The starting design is a nanobody that lays its CDR3 loop across a PRC-barrel domain containing protein from Halovivax. All structures and outcomes here are computed predictions, not laboratory measurements.

Target sequence: MCAHYTDDEEGKRVVTSDGDEIGMVKAVRDGQLHVDPDPGMTDSIKATLGWGDADEGTYALDEDHVESVTDDEIHLSRM

Starting nanobody: QVQLVETGGGLVQAGGSLRLSCAASGNVFRIDDMGWYRQAPGKQRELVAAITDEGITEYADSVQGRFTISRDNAKNAVYLQMNSLTPEDTAVYFCNALKYLRHFSDLAFVYWGQGTQVTVSS

Backbone model:
Amino acid sequence: MCAHYTDDEEGKRVVTSDGDEIGMVKAVRDGQLHVDPDPGMTDSIKATLGWGDADEGTYALDEDHVESVTDDEIHLSRM
Amino acid sequence: QVQLVETGGGLVQAGGSLRLSCAASGNVFRIDDMGWYRQAPGKQRELVAAITDEGITEYADSVQGRFTISRDNAKNAVYLQMNSLTPEDTAVYFCNALKYLRHFSDLAFVYWGQGTQVTVSS
């Protein structure tokens, strides 16, 4: 059984533990959050976040990186 | 998110001048560095000039003494005064802006404008 998010999470901002916004939840597929990165996202930031290559323009967010979920935001754990 | 819009490009004769402007909008409360890059056909994009939020500037050797970058932090705008233009300055000019991550001074989000064409005729 996997942890599952619902489409209620779409549109939430994804923020680092230091408060930097890195993108927005674009979709929830198979219970996983898929993030549309900030247009300014760089390969160096992706590497720091542990992200690999994009899959169709979004990145699946590893649940192990999620610290908390609020009404408006997904807060990432410390890296 | 930061959106950048360049203006001021156009056609100018060699020896002439142009002033480029770039205005940032969106989440602009903290933009660290701004700059201008250019790309001529068949060439890679190259730095022209950059300026920090404190006003420290850097120029490519090819434009030193002819181009001046300046910045208005209240308007979140950057400018490039281009004097003594030559046909070799013909390119699409792109504005950029950097936002550094907290506690990671060498990591930044990088935002680009769509570019404005500068054409210098002989």

Numbering runs sequentially along each chain, not by an antibody scheme. The binder's Phe109 rests against the target's Ile22, Asp38, Gly40, Met41 and Ile45. Beside it, Ala108 and Val110 make backbone hydrogen bonds to target Thr42 and Gly40 respectively, and Tyr111 hydrogen-bonds to target Asp38. The binder's Leu101 and Leu107 lean on a target helix, while its Arg102 and His103 meet the target's acidic Asp20 and Asp18.

Carrying A108L and F109Y, the binder in trial 1 is predicted to attach far less firmly. The starting design has a backbone bond at Ala108 and a well-surrounded ring at Phe109, but the variant cannot be placed reliably. Added bulk or the new hydroxyl may be responsible.

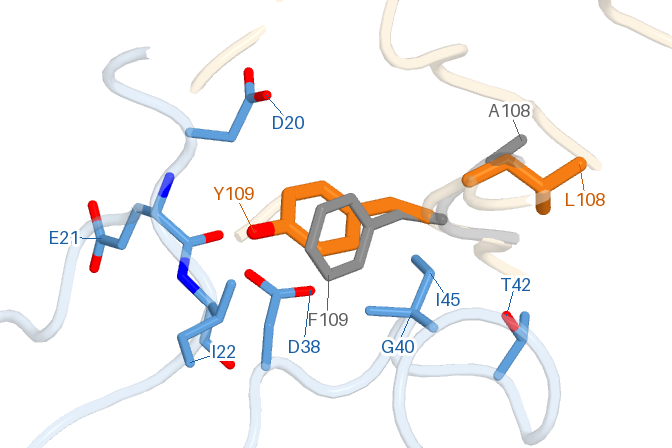
F109Y and A108L laid onto the earlier pose near target Ile22, Asp38 and Thr42, with old side chains gray, new ones orange and target residues blue. Each close-up shows one of several predicted models, with close polar atoms joined by dashes; a bond that most other predictions lack is treated as absent in the text.

Following F109N and V110Y in trial 2, the binder is expected to bind far less tightly. No dependable pose emerges. Small, polar asparagine probably replaces the ring poorly against target Ile22 and Ile45, though tyrosine also replaces the valine that touched target Thr42.

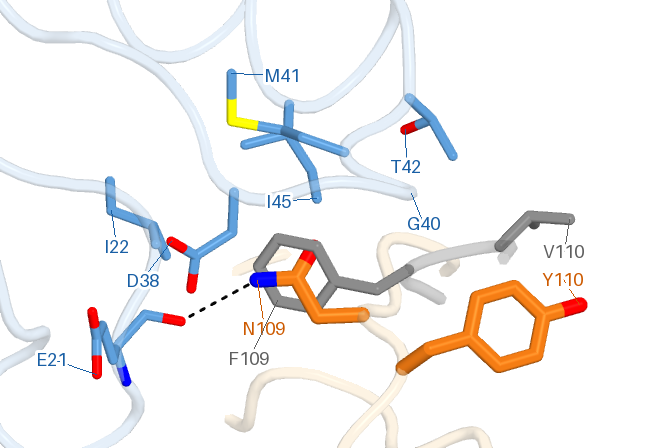
F109N and V110Y beside target Ile22, Gly40, Thr42 and Ile45.

Trial 3 makes the mutations R30E, L107T and A108S, and the predicted outcome is a steep decline. Binder Arg30 has no steady contact to lose, but Leu107 covers target Ser44 and Thr48. Making it and its neighbor polar may weaken that patch, although the variant's placement is uncertain.

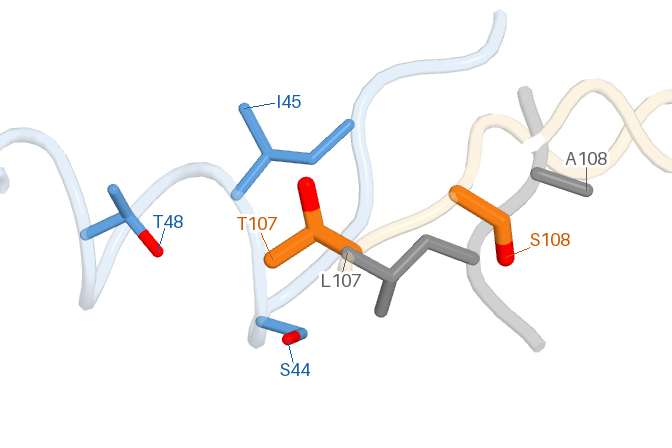
L107T and A108S near target Ser44, Ile45 and Thr48.

For H103G and F109L in trial 4, the binding outlook is likely positive, and both mutations enter the best design so far. Where histidine lay against target Asp18, Gly103 makes backbone hydrogen bonds to Asp18 and Met79, perhaps because glycine lets the loop approach closely. Leu109 keeps target Asp38, Gly40 and Ile45 but leaves Ile22, which binder Leu101 now reaches. Leu101 and Phe104 both gain target Thr16, while Arg102 loses its bond to target Asp20 and Leu107 leaves target Thr48. Neither mutation can be credited alone.

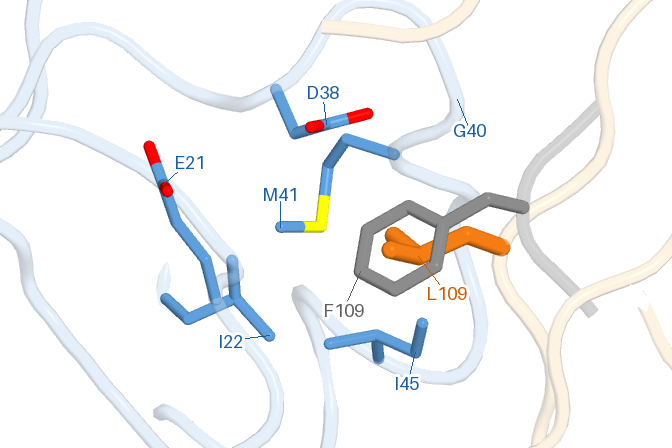
F109L among target Ile22, Asp38, Gly40 and Ile45.

The computed verdict on L101E, trial 5, is much worse binding. Leu101 lies against target Thr16, Asp20, Ile22 and Ile45, whereas the glutamate variant finds no convincing position. A carboxylate probably suits neither the greasy isoleucines nor the like-charged aspartate.

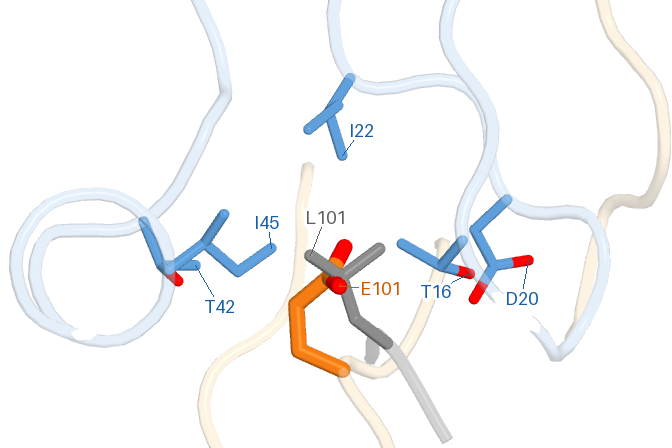
L101E near target Thr16, Asp20, Ile22 and Ile45.

In trial 6, R30F with L109I seems to hurt predicted binding badly, leaving the pose unresolved. Binder Arg30 now forms a salt bridge with target Asp20, which phenylalanine cannot make. Isoleucine, branching nearer the backbone than leucine, may also fit poorly against target Gly40 and Ile45.

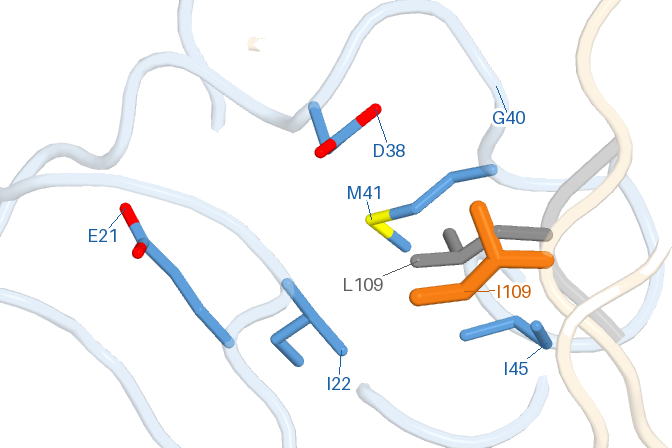
L109I beside target Asp38, Gly40 and Ile45.

Carrying G103H, A108S and L109F, the trial 7 binder is expected to hold far less firmly. It has no reliable pose to replace the one with Gly103's backbone bonds. Two mutations are reversions, making this the starting design plus A108S, so serine at 108 appears to unsettle at least the original loop.

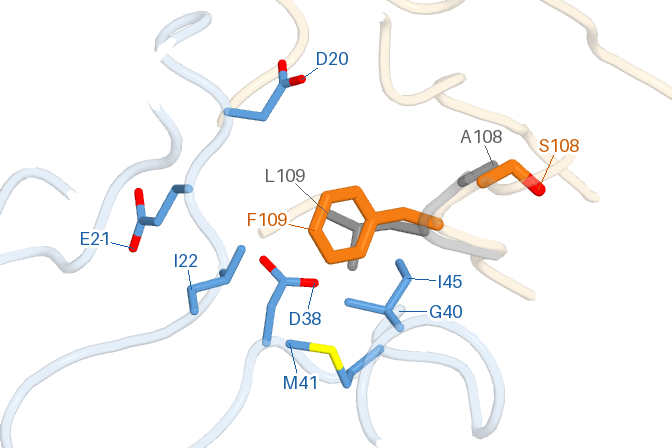
L109F and A108S near target Ile22, Gly40 and Ile45.

Following L101R, F104L and L109M in trial 8, modelled binding is far weaker, with no trustworthy placement. All three original side chains touch target Ile45. Putting charged arginine into that hydrophobic cluster is a plausible cause, but the effects cannot be separated.

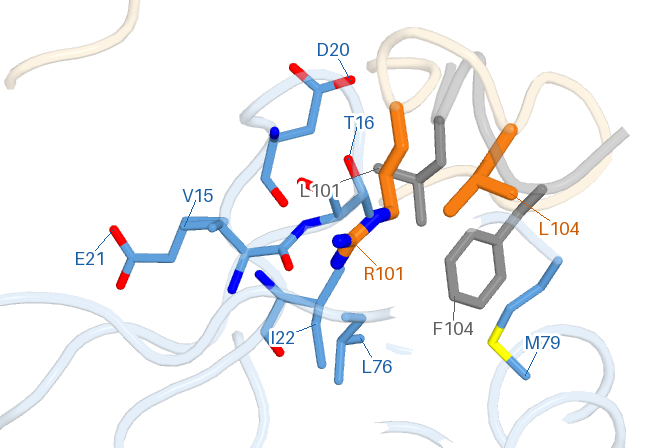
F104L and L101R laid onto the earlier pose near target Thr16, Asp20, Ile22 and Met79.

Trial 9 makes one mutation, L101W, and the computed result is a large decline. Tryptophan keeps target Thr16 and Ile45 but trades Asp20 and Ile22 for Leu49, Leu76 and Met79, and the pose shifts. Binder Gly103 loses its backbone bonds and Phe104 leaves target Thr16, while Gln1 and Arg102 find new hydrogen bonds. The ring seems too large for leucine's place, so size appears to matter alongside hydrophobicity.

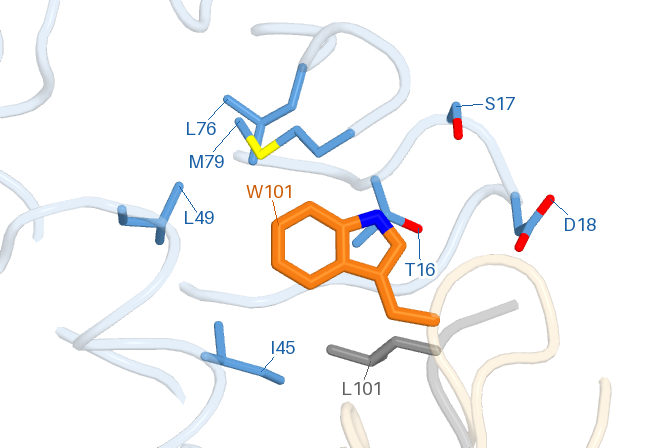
L101W among target Thr16, Ile45, Leu49, Leu76 and Met79.

With S105I, L109F and V110E in trial 10, the predicted outlook is strongly negative. Ile105 loses serine's faint contact with target Met79, and Glu110 keeps the backbone bond to target Gly40 but leaves Thr42. Phe109 regains target Ile22 as binder Leu101 loses both Ile22 and Thr16, which suggests that the ring displaces its neighbor.

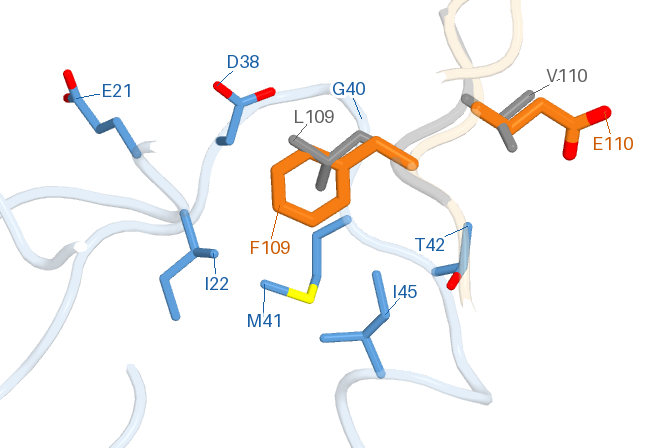
L109F and V110E beside target Ile22, Gly40 and Thr42.

The verdict on N27S, R30K and Y111W in trial 11 is worse predicted binding. Ser27 gives up a glancing contact with target Glu21, and Lys30, though still positive, does not keep the salt bridge to target Asp20. Trp111 still hydrogen-bonds to target Asp38, but neither it nor Leu109 packs against that residue any longer. Conservative swaps can evidently cost specific contacts.

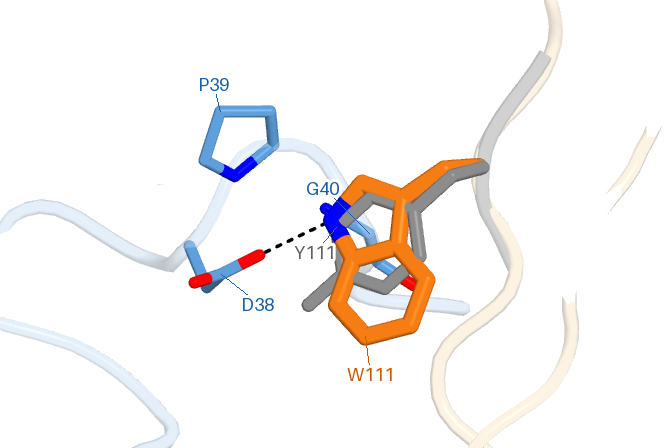
Y111W beside target Asp38, Pro39 and Gly40.

L101G with R102F, trial 12, appears to do great harm to modelled binding, and no clear pose remains. Glycine removes the side chain that reached target Ile22 and Ile45, while phenylalanine removes a positive charge beside target Asp18. Either loss could matter.

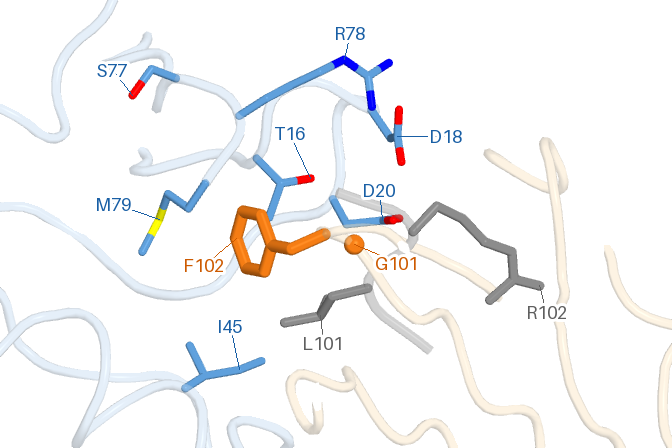
L101G and R102F near target Asp18, Asp20 and Ile45.

Carrying V28I, F104L and V110E, the trial 13 binder is predicted to attach more firmly and becomes the best design so far. Binder position 28 has no steady contact before or after. Leu104 keeps target Thr16 and Met79 but releases Ile45, Thr48, Leu49 and Leu76. Glu110 keeps the backbone bond to target Gly40 without valine's contact with Thr42. Elsewhere, Arg102 gains a backbone bond to target Arg78, and Leu101 leaves target Ile22. The loop may sit more comfortably, but these mostly reduced contacts do not readily explain the gain.

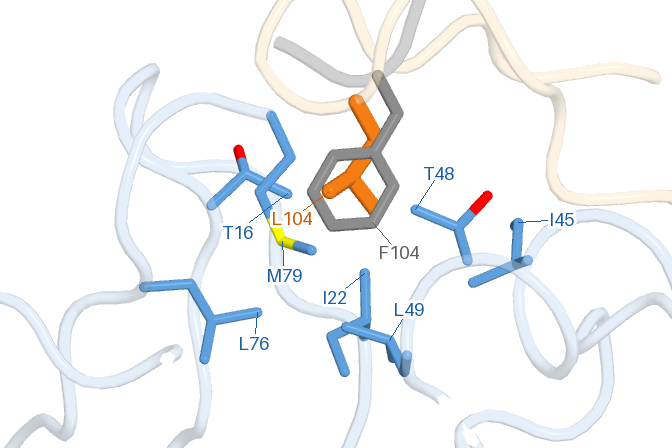
F104L among target Thr16, Ile45, Leu76 and Met79.

Following I28V, I56R and S105P in trial 14, the binder is expected to bind far less tightly. Its positions 28 and 56 make no lasting target contact in either form. Ser105 hydrogen-bonds to the backbone of target Met79, and the variant loses both that bond and Gly103's bond to the same residue. Proline, rigid and unable to donate a hydrogen bond, is the likeliest cause.

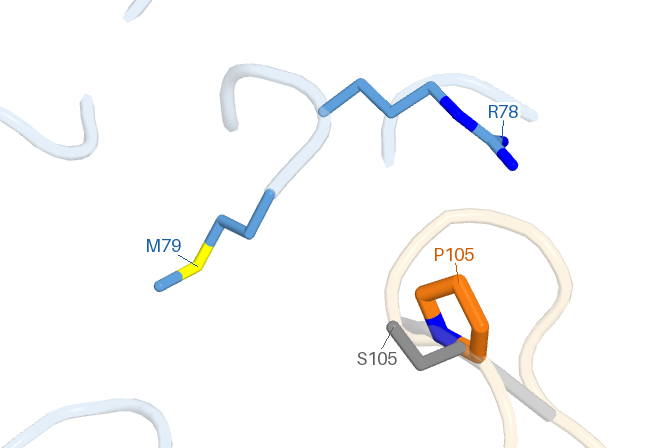
S105P beside target Arg78 and Met79.

Trial 15 introduces G103A, A108L and E110Y, and the predicted outcome is a decline. All three positions keep their backbone bonds, and Tyr110 adds contact with target Thr42. However, binder Arg102 loses its bond to target Arg78 and Leu109 leaves target Asp38, so the cost may lie in small shifts along the loop.

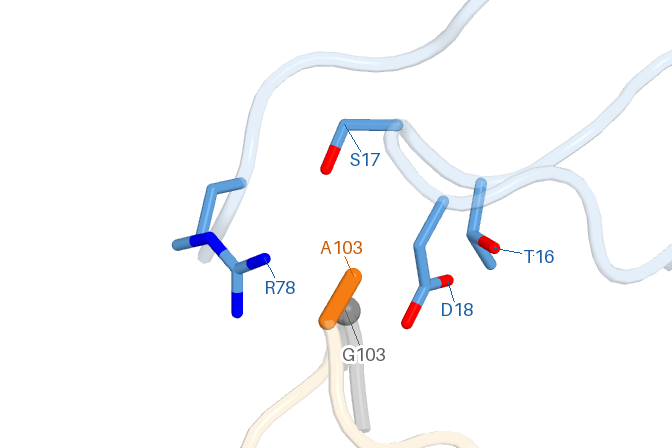
G103A near target Thr16, Asp18 and Arg78.

For G103A and E110R in trial 16, the computed outlook is very poor. The original residues bond to the backbones of target Met79 and Gly40, whereas the variant has no settled pose. Ala103 kept its bond in the previous trial, so suspicion falls on the charge reversal at 110, or on the combination.

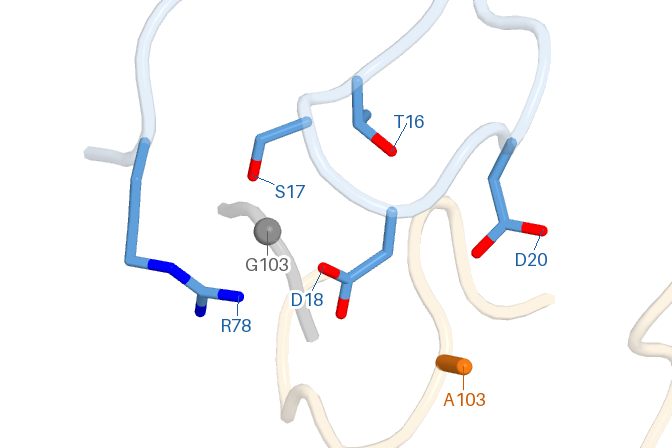
G103A laid onto the earlier pose near target Asp18, Asp20 and Arg78.

The modelled verdict on L107P and L109Y, trial 17, is far worse binding. Pro107 exchanges leucine's packing along target Ser44, Ile45 and Thr48 for a backbone bond to Thr42. Tyr109 hydrogen-bonds to the backbone of target Ile22 but leaves Ile45. Although binder Ala108 gains contacts, Arg102 and Gly103 lose their bonds to target Arg78 and Met79. The new polar contacts apparently cannot repay these losses.

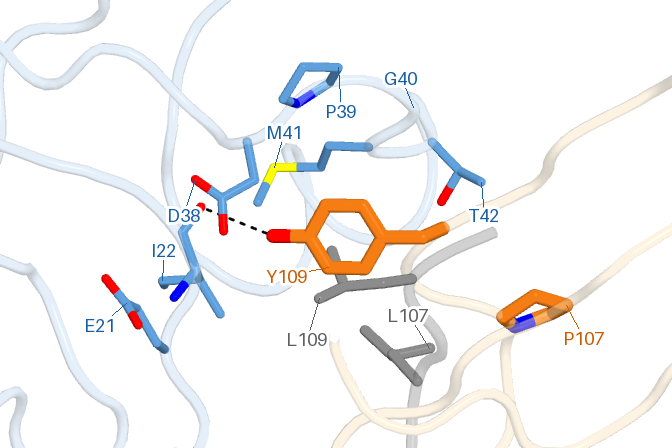
L109Y and L107P near target Ile22, Asp38, Gly40 and Thr42.

In trial 18, G103L with Y111R seems to weaken predicted binding severely, and the binder cannot be positioned with confidence. Leucine may crowd the spot where glycine bonds to target Met79. Arginine could in principle pair with target Asp38, but it lacks the aromatic ring that lay over Asp38 and Gly40.

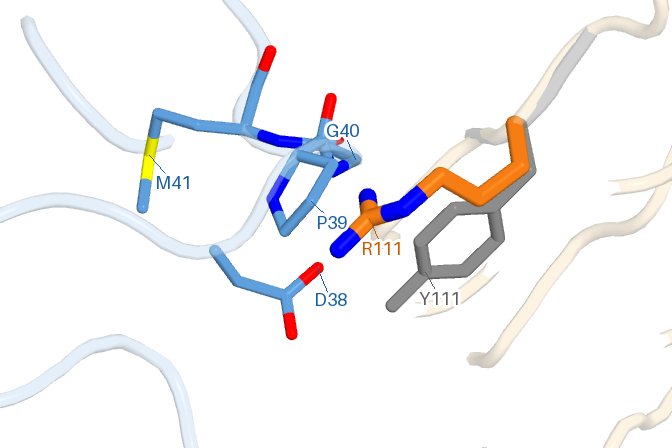
Y111R laid onto the earlier pose beside target Asp38, Pro39 and Gly40.

Carrying A108P alone, the trial 19 binder is predicted to attach more firmly, and the mutation is kept. Proline makes the same backbone hydrogen bond to target Thr42 as alanine, so contacts do not explain the gain. Its ring may hold the loop near the bound shape while leaving the carbonyl free to accept that bond, a restraint that serine and leucine do not offer.

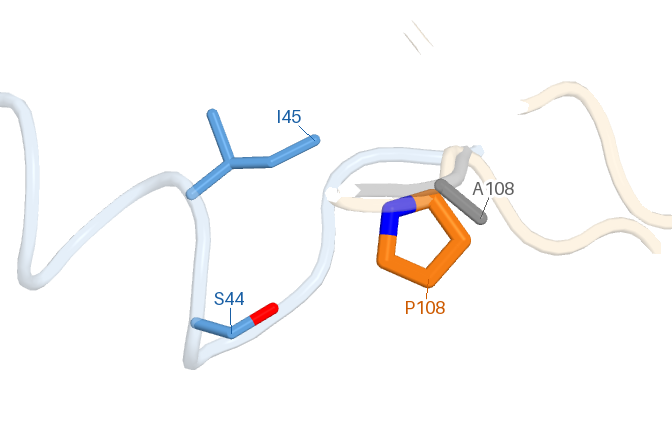
A108P near target Ser44 and Ile45.

The best design overall is that of trial 19, combining V28I, H103G, F104L, A108P, F109L and V110E. It is predicted to bind far better than the starting design, and its interface is modelled with confidence.

Final sequence: QVQLVETGGGLVQAGGSLRLSCAASGNIFRIDDMGWYRQAPGKQRELVAAITDEGITEYADSVQGRFTISRDNAKNAVYLQMNSLTPEDTAVYFCNALKYLRGLSDLPLEYWGQGTQVTVSS

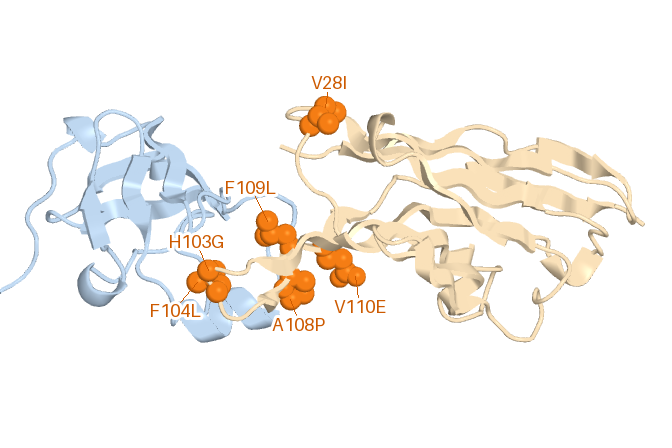
The final complex, with the target pale blue, the binder pale orange and side chains that differ from the start as orange spheres.

The predictions favor a CDR3 that combines medium-sized hydrophobic side chains with backbone hydrogen bonds. Leucines at binder positions 101, 107 and 109 surround target Ile45, and another at 104 meets target Thr16 and Met79. Arg102, Gly103 and Ser105 hold the end of the target chain at Arg78 and Met79, while Pro108 and Glu110 bond through their backbones to target Thr42 and Gly40. The target's acidic residues are matched by binder Arg30 and Lys99, which form salt bridges with Asp20, and by Tyr111, which hydrogen-bonds to Asp38.

The clearest things to avoid are a negative charge or a bulky ring at binder position 101. Less certainly, since these mutations came in groups, the predictions also disfavor aromatic or polar residues at 109, anything larger than glycine at 103, and replacing Arg30 or Tyr111. Stiffening the loop seems to depend on position: proline is favored at 108, whereas the designs carrying it at 105 or 107 are predicted to bind far worse.